# Mutating an antibody Fv against a Halobellus protein

The target was the Replication protein A C-terminal domain-containing protein from Halobellus.

Target sequence, whose residues carry no prefix: MSTQVGEGTVALVRQVVELNCDDEHLVALSAAQIAQTLQGSGLDRSEIERALSELTARGELVQTEDGYRCAE

Starting Fv, with its heavy (H:) and light (L:) chains each numbered sequentially: VH: EVQLVQSGAEVKKPGSSVKVSCKASGGTFSRSAFSWVRQAPGQGLEWMGGIDPIYGTINYAQKFQGRVTITADESTSTAYMELSSLRSEDTAVYYCARAKYFLSYFDSWGQGTLVTVSS VL: NFMLTQPHSVSESPGKTVTISCTRSSGSIVFPSVYWYQQRPGSAPTTVIYRNIFRPSGVPDRFSGSIDSSSNSASLTISGLKTEDEADYYCQSSDVILDVRVFGGGTKLTVL

Folding the sequences together gives this model.
Amino acid sequence: MSTQVGEGTVALVRQVVELNCDDEHLVALSAAQIAQTLQGSGLDRSEIERALSELTARGELVQTEDGYRCAE
Amino acid sequence: EVQLVQSGAEVKKPGSSVKVSCKASGGTFSRSAFSWVRQAPGQGLEWMGGIDPIYGTINYAQKFQGRVTITADESTSTAYMELSSLRSEDTAVYYCARAKYFLSYFDSWGQGTLVTVSS
Amino acid sequence: NFMLTQPHSVSESPGKTVTISCTRSSGSIVFPSVYWYQQRPGSAPTTVIYRNIFRPSGVPDRFSGSIDSSSNSASLTISGLKTEDEADYYCQSSDVILDVRVFGGGTKLTVL
């Protein structure tokens, strides 16, 4: 069974994190906060977490103990 | 700092089209999202749509869907907005604005382009 | 899909404090964030508050932003009013699912 995530889902999750990006205020968003923001999108929690994993693997996000933030 | 310089004022007849340009300098064009925001005389700001060339995002406010086309030319560092089927209520100042990400805050604005639609 | 409602105008004397509200009709005001723009007559807008509460470099600390989740509103507060603060002020937020931006109707600040 494939666990791949579509590029549209990756883009939407990235956009949520990007709204919180700031060179002076690097604050992480948890997967729960991202899922709450995406209520009504039709995405489930596992799809969101797969997108976060993919973005982290690409180096676009950094995973911290508090959640996800922009790499830069 | 990204600086945005827009094309000059235009006078148009109803039913025609206008294409406004927005040339960016002083930053990385491919790392910028651009939006178009208009302001009718004495009225507020109205988001029309935007483009993010690096992620391929293009979207429009529902009100302008089907009449607006937003494009970007990386080779000239220029964003464009074309509005068709002009009516008198399209008379406004049209601004381009730059953000780091498609929905992040605007950190640079063009000087504005007055488009007057009259018979 | 949602609207941002601002008072049409506010006025106050130099040295005093004014607060401009911005109420979101559906969805939470808290996130995605609220941005505030100042527009002086004949000029393009400039940002005075981003991500609800932060000031860009060069914006005086007498400008502050806040969120009230119980009323689903944001506020821009300007203390120590100066005549140069006379301008139009717009709040702006987004719908990340629909990928759109929405501006409030704008508030004209008059400094008497």

All structures and binding outcomes here were computed, and none was measured.

Design 1. Introduced into the binder, L:Phe31Pro/L:Phe54Tyr left predicted affinity about the same. L:Phe31, in CDR-L1, had rested against the target's Leu29 and Thr37, whereas the smaller proline reached only Thr37. In CDR-L2, tyrosine met His25 as phenylalanine had. The starting Fv remained the baseline.

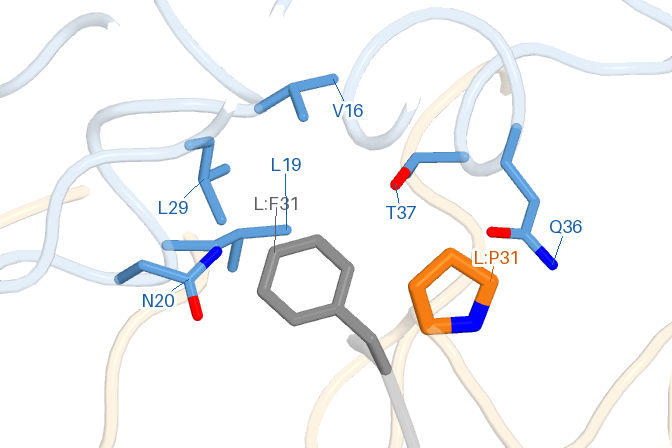
L:Phe31Pro, with the old side chain gray, the new one orange, and target residues including Leu29 and Thr37 blue. Throughout, dashed lines are the polar contacts of just the one model drawn; the discussion ignores those that don't recur across predictions.

Design 2. H:Tyr101Ser/L:Phe31Pro made a worse predicted binder and was dropped. H:Tyr101, in CDR-H3, had lain against Glu18, but the new complex could not be modelled reliably. Since the proline had been tolerated in design 1, losing the tyrosine ring was the likelier cause.

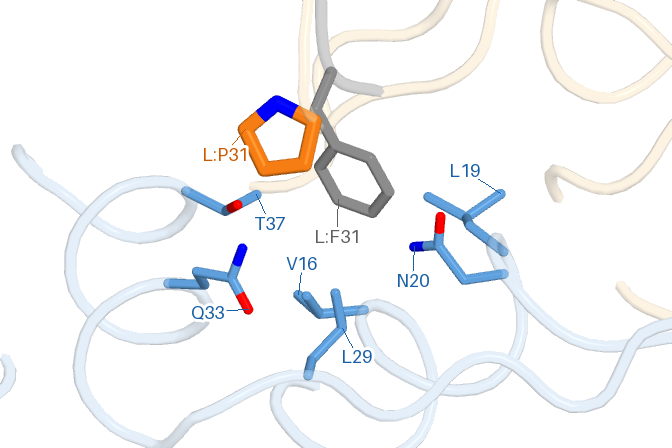
L:Phe31Pro with target Leu19, Leu29 and Thr37.

Design 3. With H:Leu103Lys/L:Phe31Leu, the target was expected to be held more weakly, so the baseline stood. H:Leu103 of CDR-H3 had touched the helical residues Gln15 and Leu19, and L:Phe31 had touched Leu29 and Thr37. No dependable binding arrangement emerged. A charge beside Leu19 may have been costly, though lysine was not tested alone.

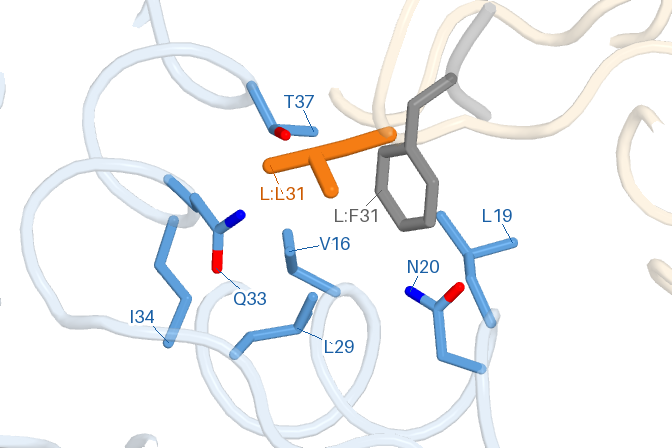
L:Phe31Leu with target Val16, Leu19, Leu29 and Thr37.

Design 4. Versus the baseline, H:Tyr55Trp/L:Arg51Tyr was predicted to be the weaker binder and was set aside. H:Tyr55 of CDR-H2 had leaned on Arg14. L:Arg51 of CDR-L2 had contacted Asn20, formed a salt bridge with Asp22 and hydrogen-bonded to the His25 backbone. The variant's placement was uncertain, but a neutral tyrosine could not have replaced that charge pairing.

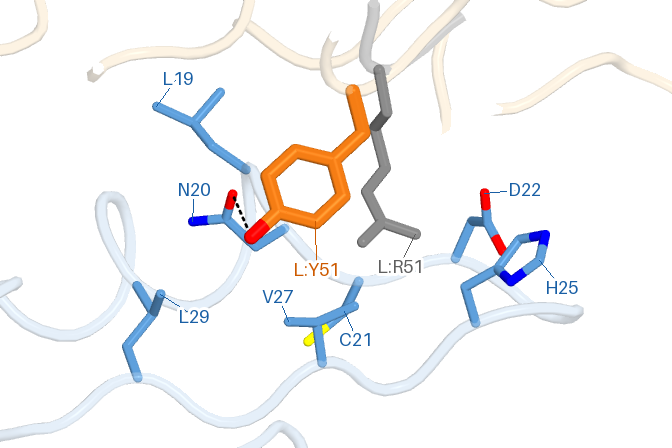
L:Arg51Tyr with target Asn20, Asp22 and His25.

Design 5. Introducing L:Tyr35Phe roughly conserved the computed affinity. This CDR-L1 tyrosine had only grazed Leu19, and phenylalanine made no lasting contact, suggesting that the hydroxyl contributed little. The baseline kept its tyrosine.

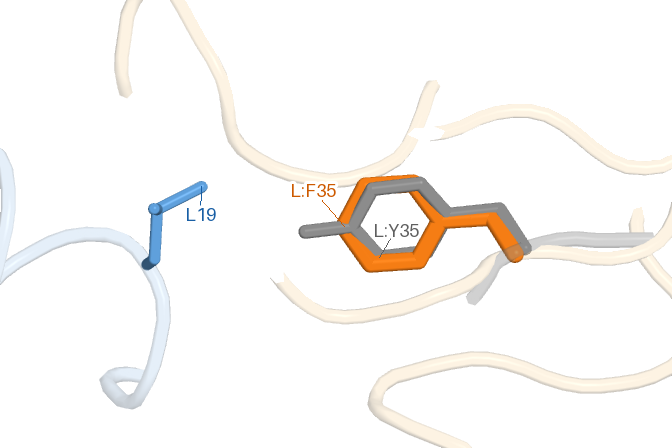
L:Tyr35Phe with target Leu19.

Design 6. H:Ile54Arg made a better predicted binder and became the baseline. Neither side chain at this CDR-H2 position engaged the target consistently, and the framework residue L:Tyr50 lost its hydrogen bond to Asp22, so the contacts did not explain the gain. Longer-range attraction between arginine and the acidic target was one possibility.

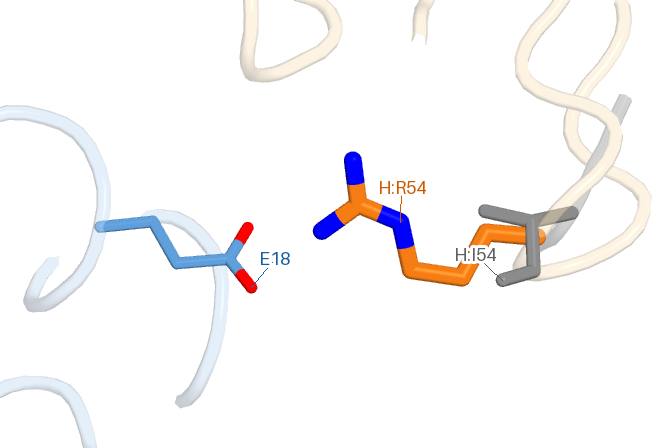
H:Ile54Arg with target Glu18.

Design 7. With H:Ala99Gly/L:Phe54Tyr, the target was predicted to be held more tightly, and both mutations were carried forward. Neither alanine nor glycine at the CDR-H3 site made steady contact, while L:Tyr54 preserved the packing against His25. H:Lys100 traded its Asp23 salt bridge for a hydrogen bond to the Cys21 backbone and contact with Asp22, and H:Tyr101 reached Cys21. Meanwhile, H:Leu103 left Gln15 and L:Tyr50 left Asp22. Glycine may have let CDR-H3 settle differently, although its effect was not isolated.

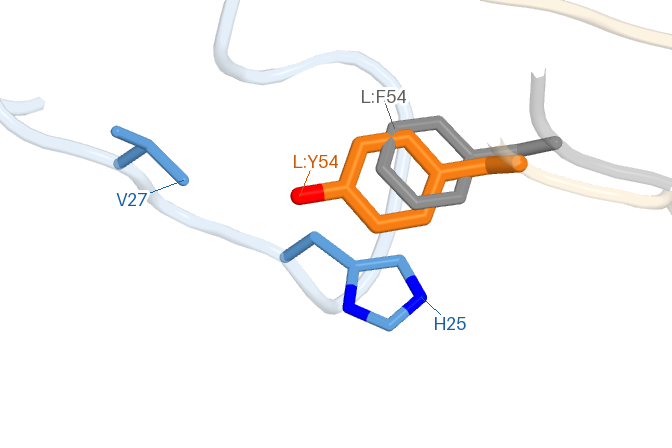
L:Phe54Tyr with target His25 and Val27.

Design 8. Against this baseline, L:Phe31Asn was modelled as the weaker binder and was not kept. The phenylalanine by now covered Val16, Leu19, Leu29 and Thr37, a largely hydrophobic patch, whereas asparagine retained only Thr37. A small polar amide probably suited that surface poorly. H:Lys100 also returned from Cys21 and Asp22 to Asp23.

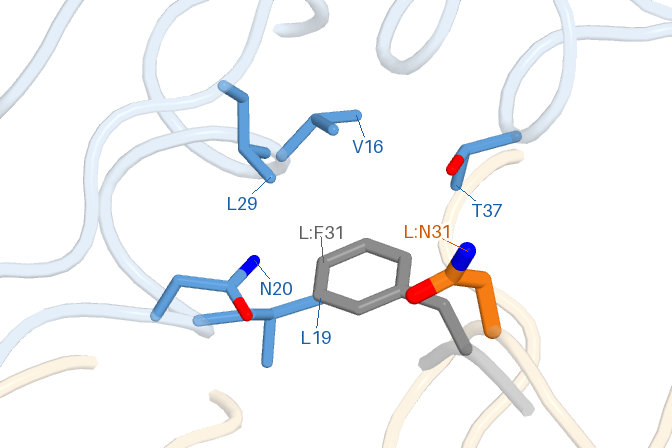
L:Phe31Asn with target Val16, Leu19, Leu29 and Thr37.

Design 9. Introduced together, L:Asn52Gly/L:Asp99Ser improved predicted affinity and gave the new baseline. The CDR-L2 site had no stable target contact as either asparagine or glycine. In CDR-L3, serine kept aspartate's hydrogen bond to Gln15. Packing appeared between H:Leu103 and Gln15, L:Pro32 and Leu19, and L:Tyr50 and Asp22, although L:Arg51 lost its bond to the His25 backbone. Removing a negative charge near an acidic target may have helped, as may glycine's flexibility.

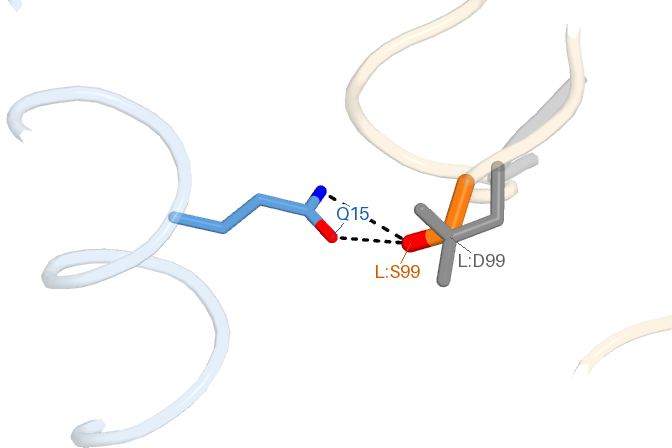
L:Asp99Ser with target Gln15.

Design 10. H:Ser104Ile made a far worse predicted binder and was discarded. The CDR-H3 serine had just brushed Glu18 and Asp22. Isoleucine packed against Leu19, but H:Tyr55 lost its hydrogen bond and packing with Glu18, and H:Lys100 lost its bond to Cys21. The bulkier, branched side chain apparently gained its contact by displacing others.

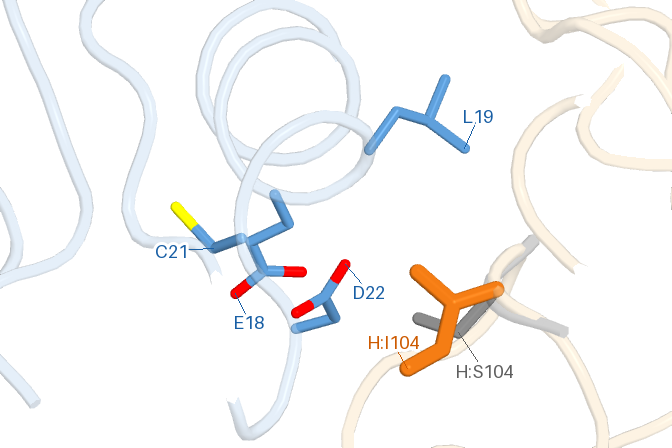
H:Ser104Ile with target Glu18, Leu19, Cys21 and Asp22.

Design 11. With H:Phe102Asn/H:Leu103Thr, the target was expected to be held far more weakly, and the baseline stood. H:Phe102 and its replacement both made only glancing contact. H:Leu103 had nestled against Gln15 and Leu19, whereas threonine merely skimmed Glu18 and Leu19. H:Tyr55 shifted from Glu18 to Glu60, and Glu18 paired with H:Arg54 but also approached the like-charged H:Asp52. Lost hydrophobic packing and charge repulsion plausibly contributed, though neither mutation could be blamed separately.

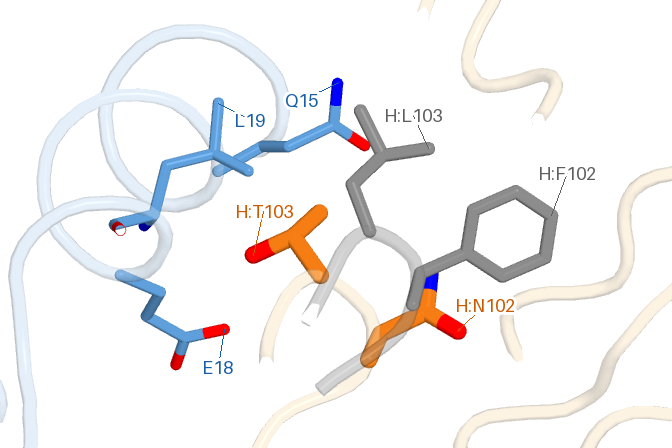
H:Phe102Asn/H:Leu103Thr with target Gln15, Glu18 and Leu19.

Design 12. Versus the baseline, L:Phe31Tyr was computed to be the weaker binder and was rejected. Tyrosine kept Thr37 but gave up Val16, Leu19 and Leu29. It differs from phenylalanine only by a hydroxyl, so the patch seemed to accommodate that polar tip poorly, even on an aromatic ring.

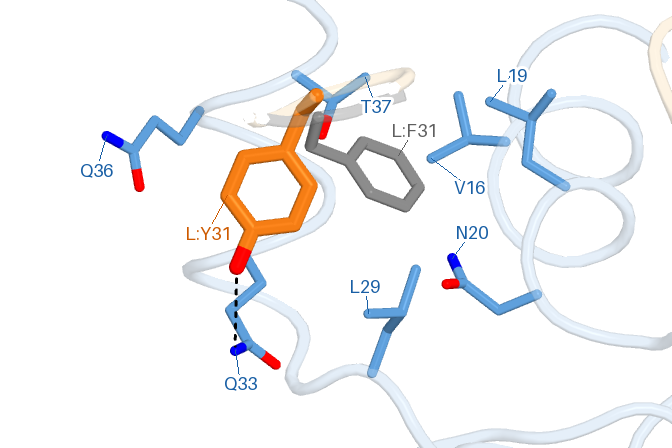
L:Phe31Tyr with target Val16, Leu19, Leu29 and Thr37.

Design 13. Introducing L:Arg51Lys compromised predicted affinity, so arginine stayed. It had formed salt bridges with Asp22 and Asp23 and hydrogen bonds to Asn20 and the Leu19 backbone. Lysine managed only the Asp22 bridge and a bond to the Asn20 backbone. Positive charge alone appeared insufficient, probably because arginine's broad guanidinium group can donate hydrogen bonds across more of this loop.

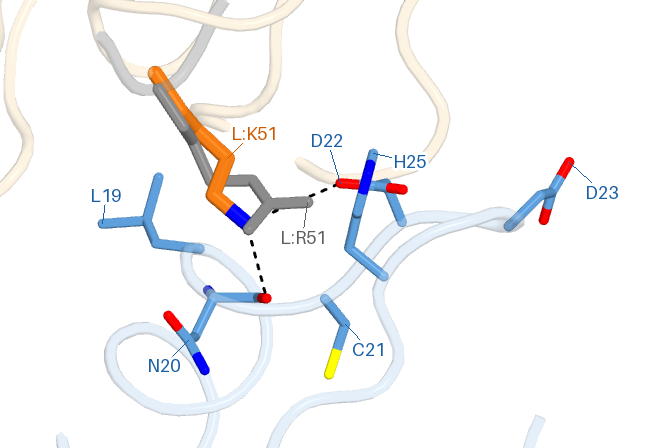
L:Arg51Lys with target Leu19, Asn20, Asp22 and Asp23.

Design 14. H:Arg31Phe/H:Tyr101Leu gave a worse binder in the model and was dropped. The CDR-H1 site made no persistent contact before or after. H:Leu101 touched Glu18 and Leu19 where tyrosine had touched Glu18 and Cys21, and packing was lost between H:Tyr55 and Glu18 and between H:Tyr105 and Asp22. Either the missing tyrosine or the missing positive charge could have been responsible.

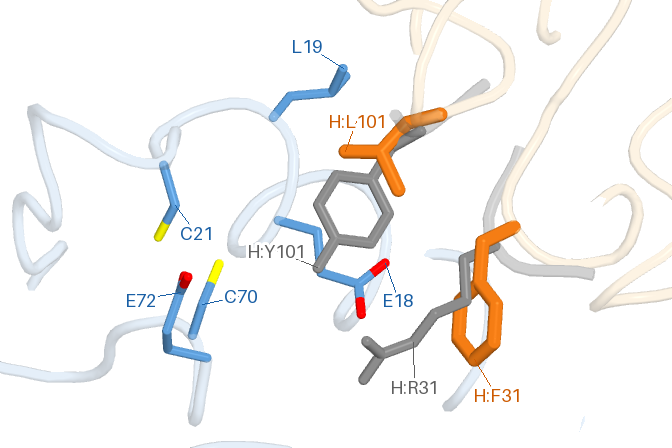
H:Arg31Phe/H:Tyr101Leu with target Glu18, Leu19 and Cys21.

Design 15. With L:Phe31Leu/L:Tyr54Trp, the target was predicted to be held about equally tightly, leaving the baseline unchanged. Leucine lost Val16 but still covered Leu19, Leu29 and Thr37, and tryptophan took over the contact with His25. Together they suggested some latitude, with another nonpolar side chain serving at the patch and another ring at the histidine.

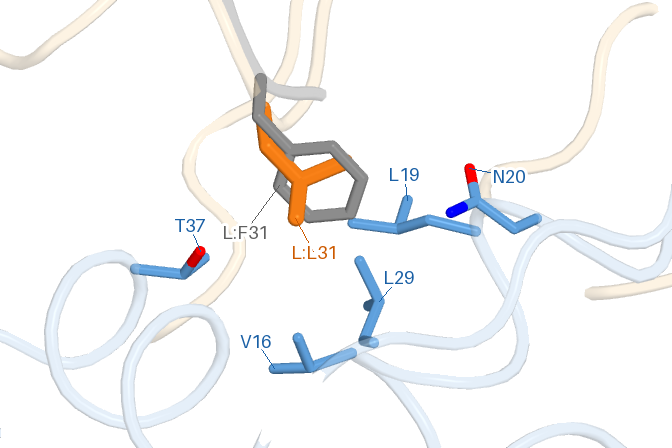
L:Phe31Leu with target Val16, Leu19, Leu29 and Thr37.

Design 16. Compared with the baseline, H:Tyr105Asn/L:Val96Tyr was the weaker predicted binder and was not adopted. In CDR-H3, asparagine scarcely reached Asp22, against which tyrosine had packed. In CDR-L3, L:Tyr96 kept valine's backbone bond to Gln15 and its contacts with Val16 and Thr37, exchanged Leu19 for Leu12, and bonded to the Thr37 backbone. These additions apparently did not offset the losses, which included L:Phe31 leaving Leu29.

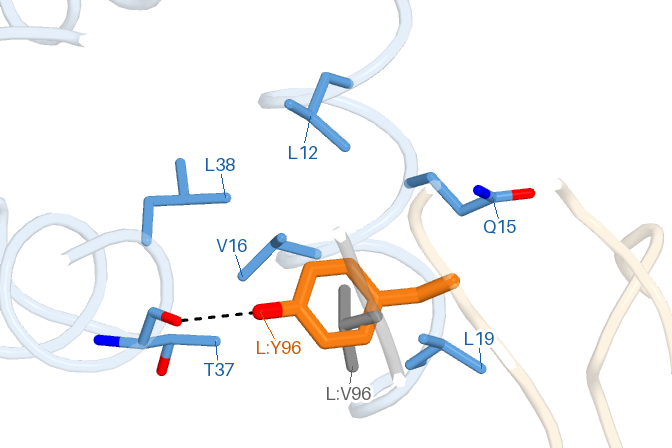
L:Val96Tyr with target Leu12, Gln15, Val16, Leu19 and Thr37.

Design 17. Introduced into the binder, H:Phe102His/L:Tyr54Phe lowered predicted affinity, and neither mutation was kept. Histidine, like H:Phe102, made only marginal contact, and L:Phe54 still met His25, so the mutated sites explained little. Elsewhere, H:Tyr55 moved from Glu18 to Glu60 and H:Lys100 released Cys21. Design 11 had shown the same shifts, hinting that H:Phe102 helped position the heavy-chain loops.

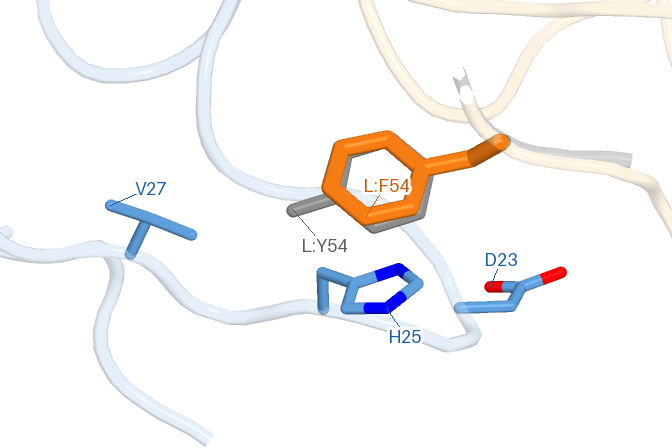
L:Tyr54Phe with target Asp23, His25 and Val27.

Design 18. L:Phe31Gln/L:Arg51His made a worse predicted binder, and the baseline stood. Of the hydrophobic patch, glutamine reached only Thr37, as asparagine and tyrosine had. Histidine kept the bond to the Leu19 backbone but lost Asn20 and the salt bridges to Asp22 and Asp23, consistent with a shorter, mostly neutral side chain. Both mutations may have contributed.

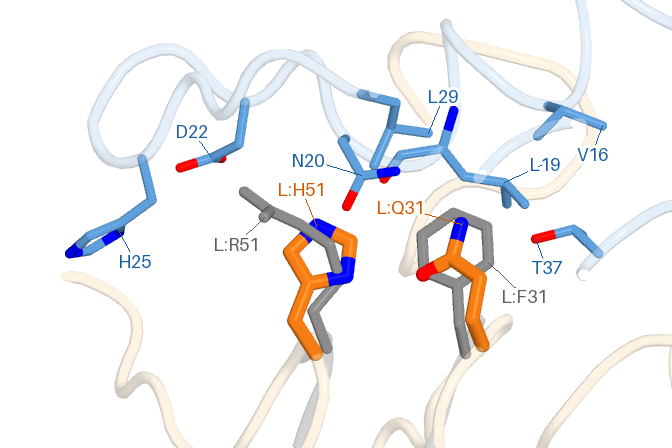
L:Phe31Gln/L:Arg51His with target Leu19, Asn20, Asp22 and Thr37.

The best overall was design 9, carrying H:Ile54Arg/H:Ala99Gly/L:Asn52Gly/L:Phe54Tyr/L:Asp99Ser. It was predicted to bind far better than the starting Fv, with moderate confidence in its modelled interface.

Final sequence: VH: EVQLVQSGAEVKKPGSSVKVSCKASGGTFSRSAFSWVRQAPGQGLEWMGGIDPRYGTINYAQKFQGRVTITADESTSTAYMELSSLRSEDTAVYYCARGKYFLSYFDSWGQGTLVTVSS VL: NFMLTQPHSVSESPGKTVTISCTRSSGSIVFPSVYWYQQRPGSAPTTVIYRGIYRPSGVPDRFSGSIDSSSNSASLTISGLKTEDEADYYCQSSDVILSVRVFGGGTKLTVL

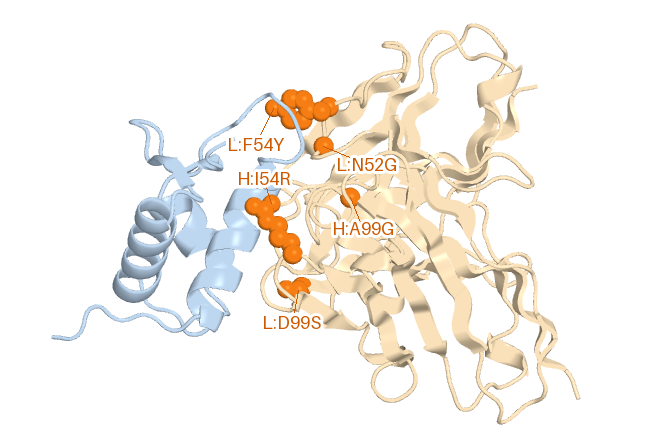
The whole final complex, with the target pale blue, the binder pale orange, and side chains that differ from the start as orange spheres.

Against this target, the predictions favored nonpolar cover for the patch around Val16, Leu19, Leu29 and Thr37. L:Phe31 supplied it, with leucine a plausible substitute, alongside L:Pro32 and L:Val96. H:Leu103 covered Gln15 and Leu19, and L:Ile97 reached Leu38, Gly40 and Ser41. At the acidic loop they favored L:Arg51, supported by L:Tyr50, H:Tyr105 and the bond from H:Lys100 to the Cys21 backbone. H:Tyr55 and H:Tyr101 at Glu18, a ring such as L:Tyr54 at His25, and the small, neutral L:Ser99 at Gln15 completed the interface.

The predictions disfavored polar replacements for L:Phe31, even lysine in place of L:Arg51, branched bulk at H:Ser104, and making H:Phe102 and H:Leu103 polar together. Every predicted gain kept the main contact side chains and included an arginine or glycine at a position without steady target contact.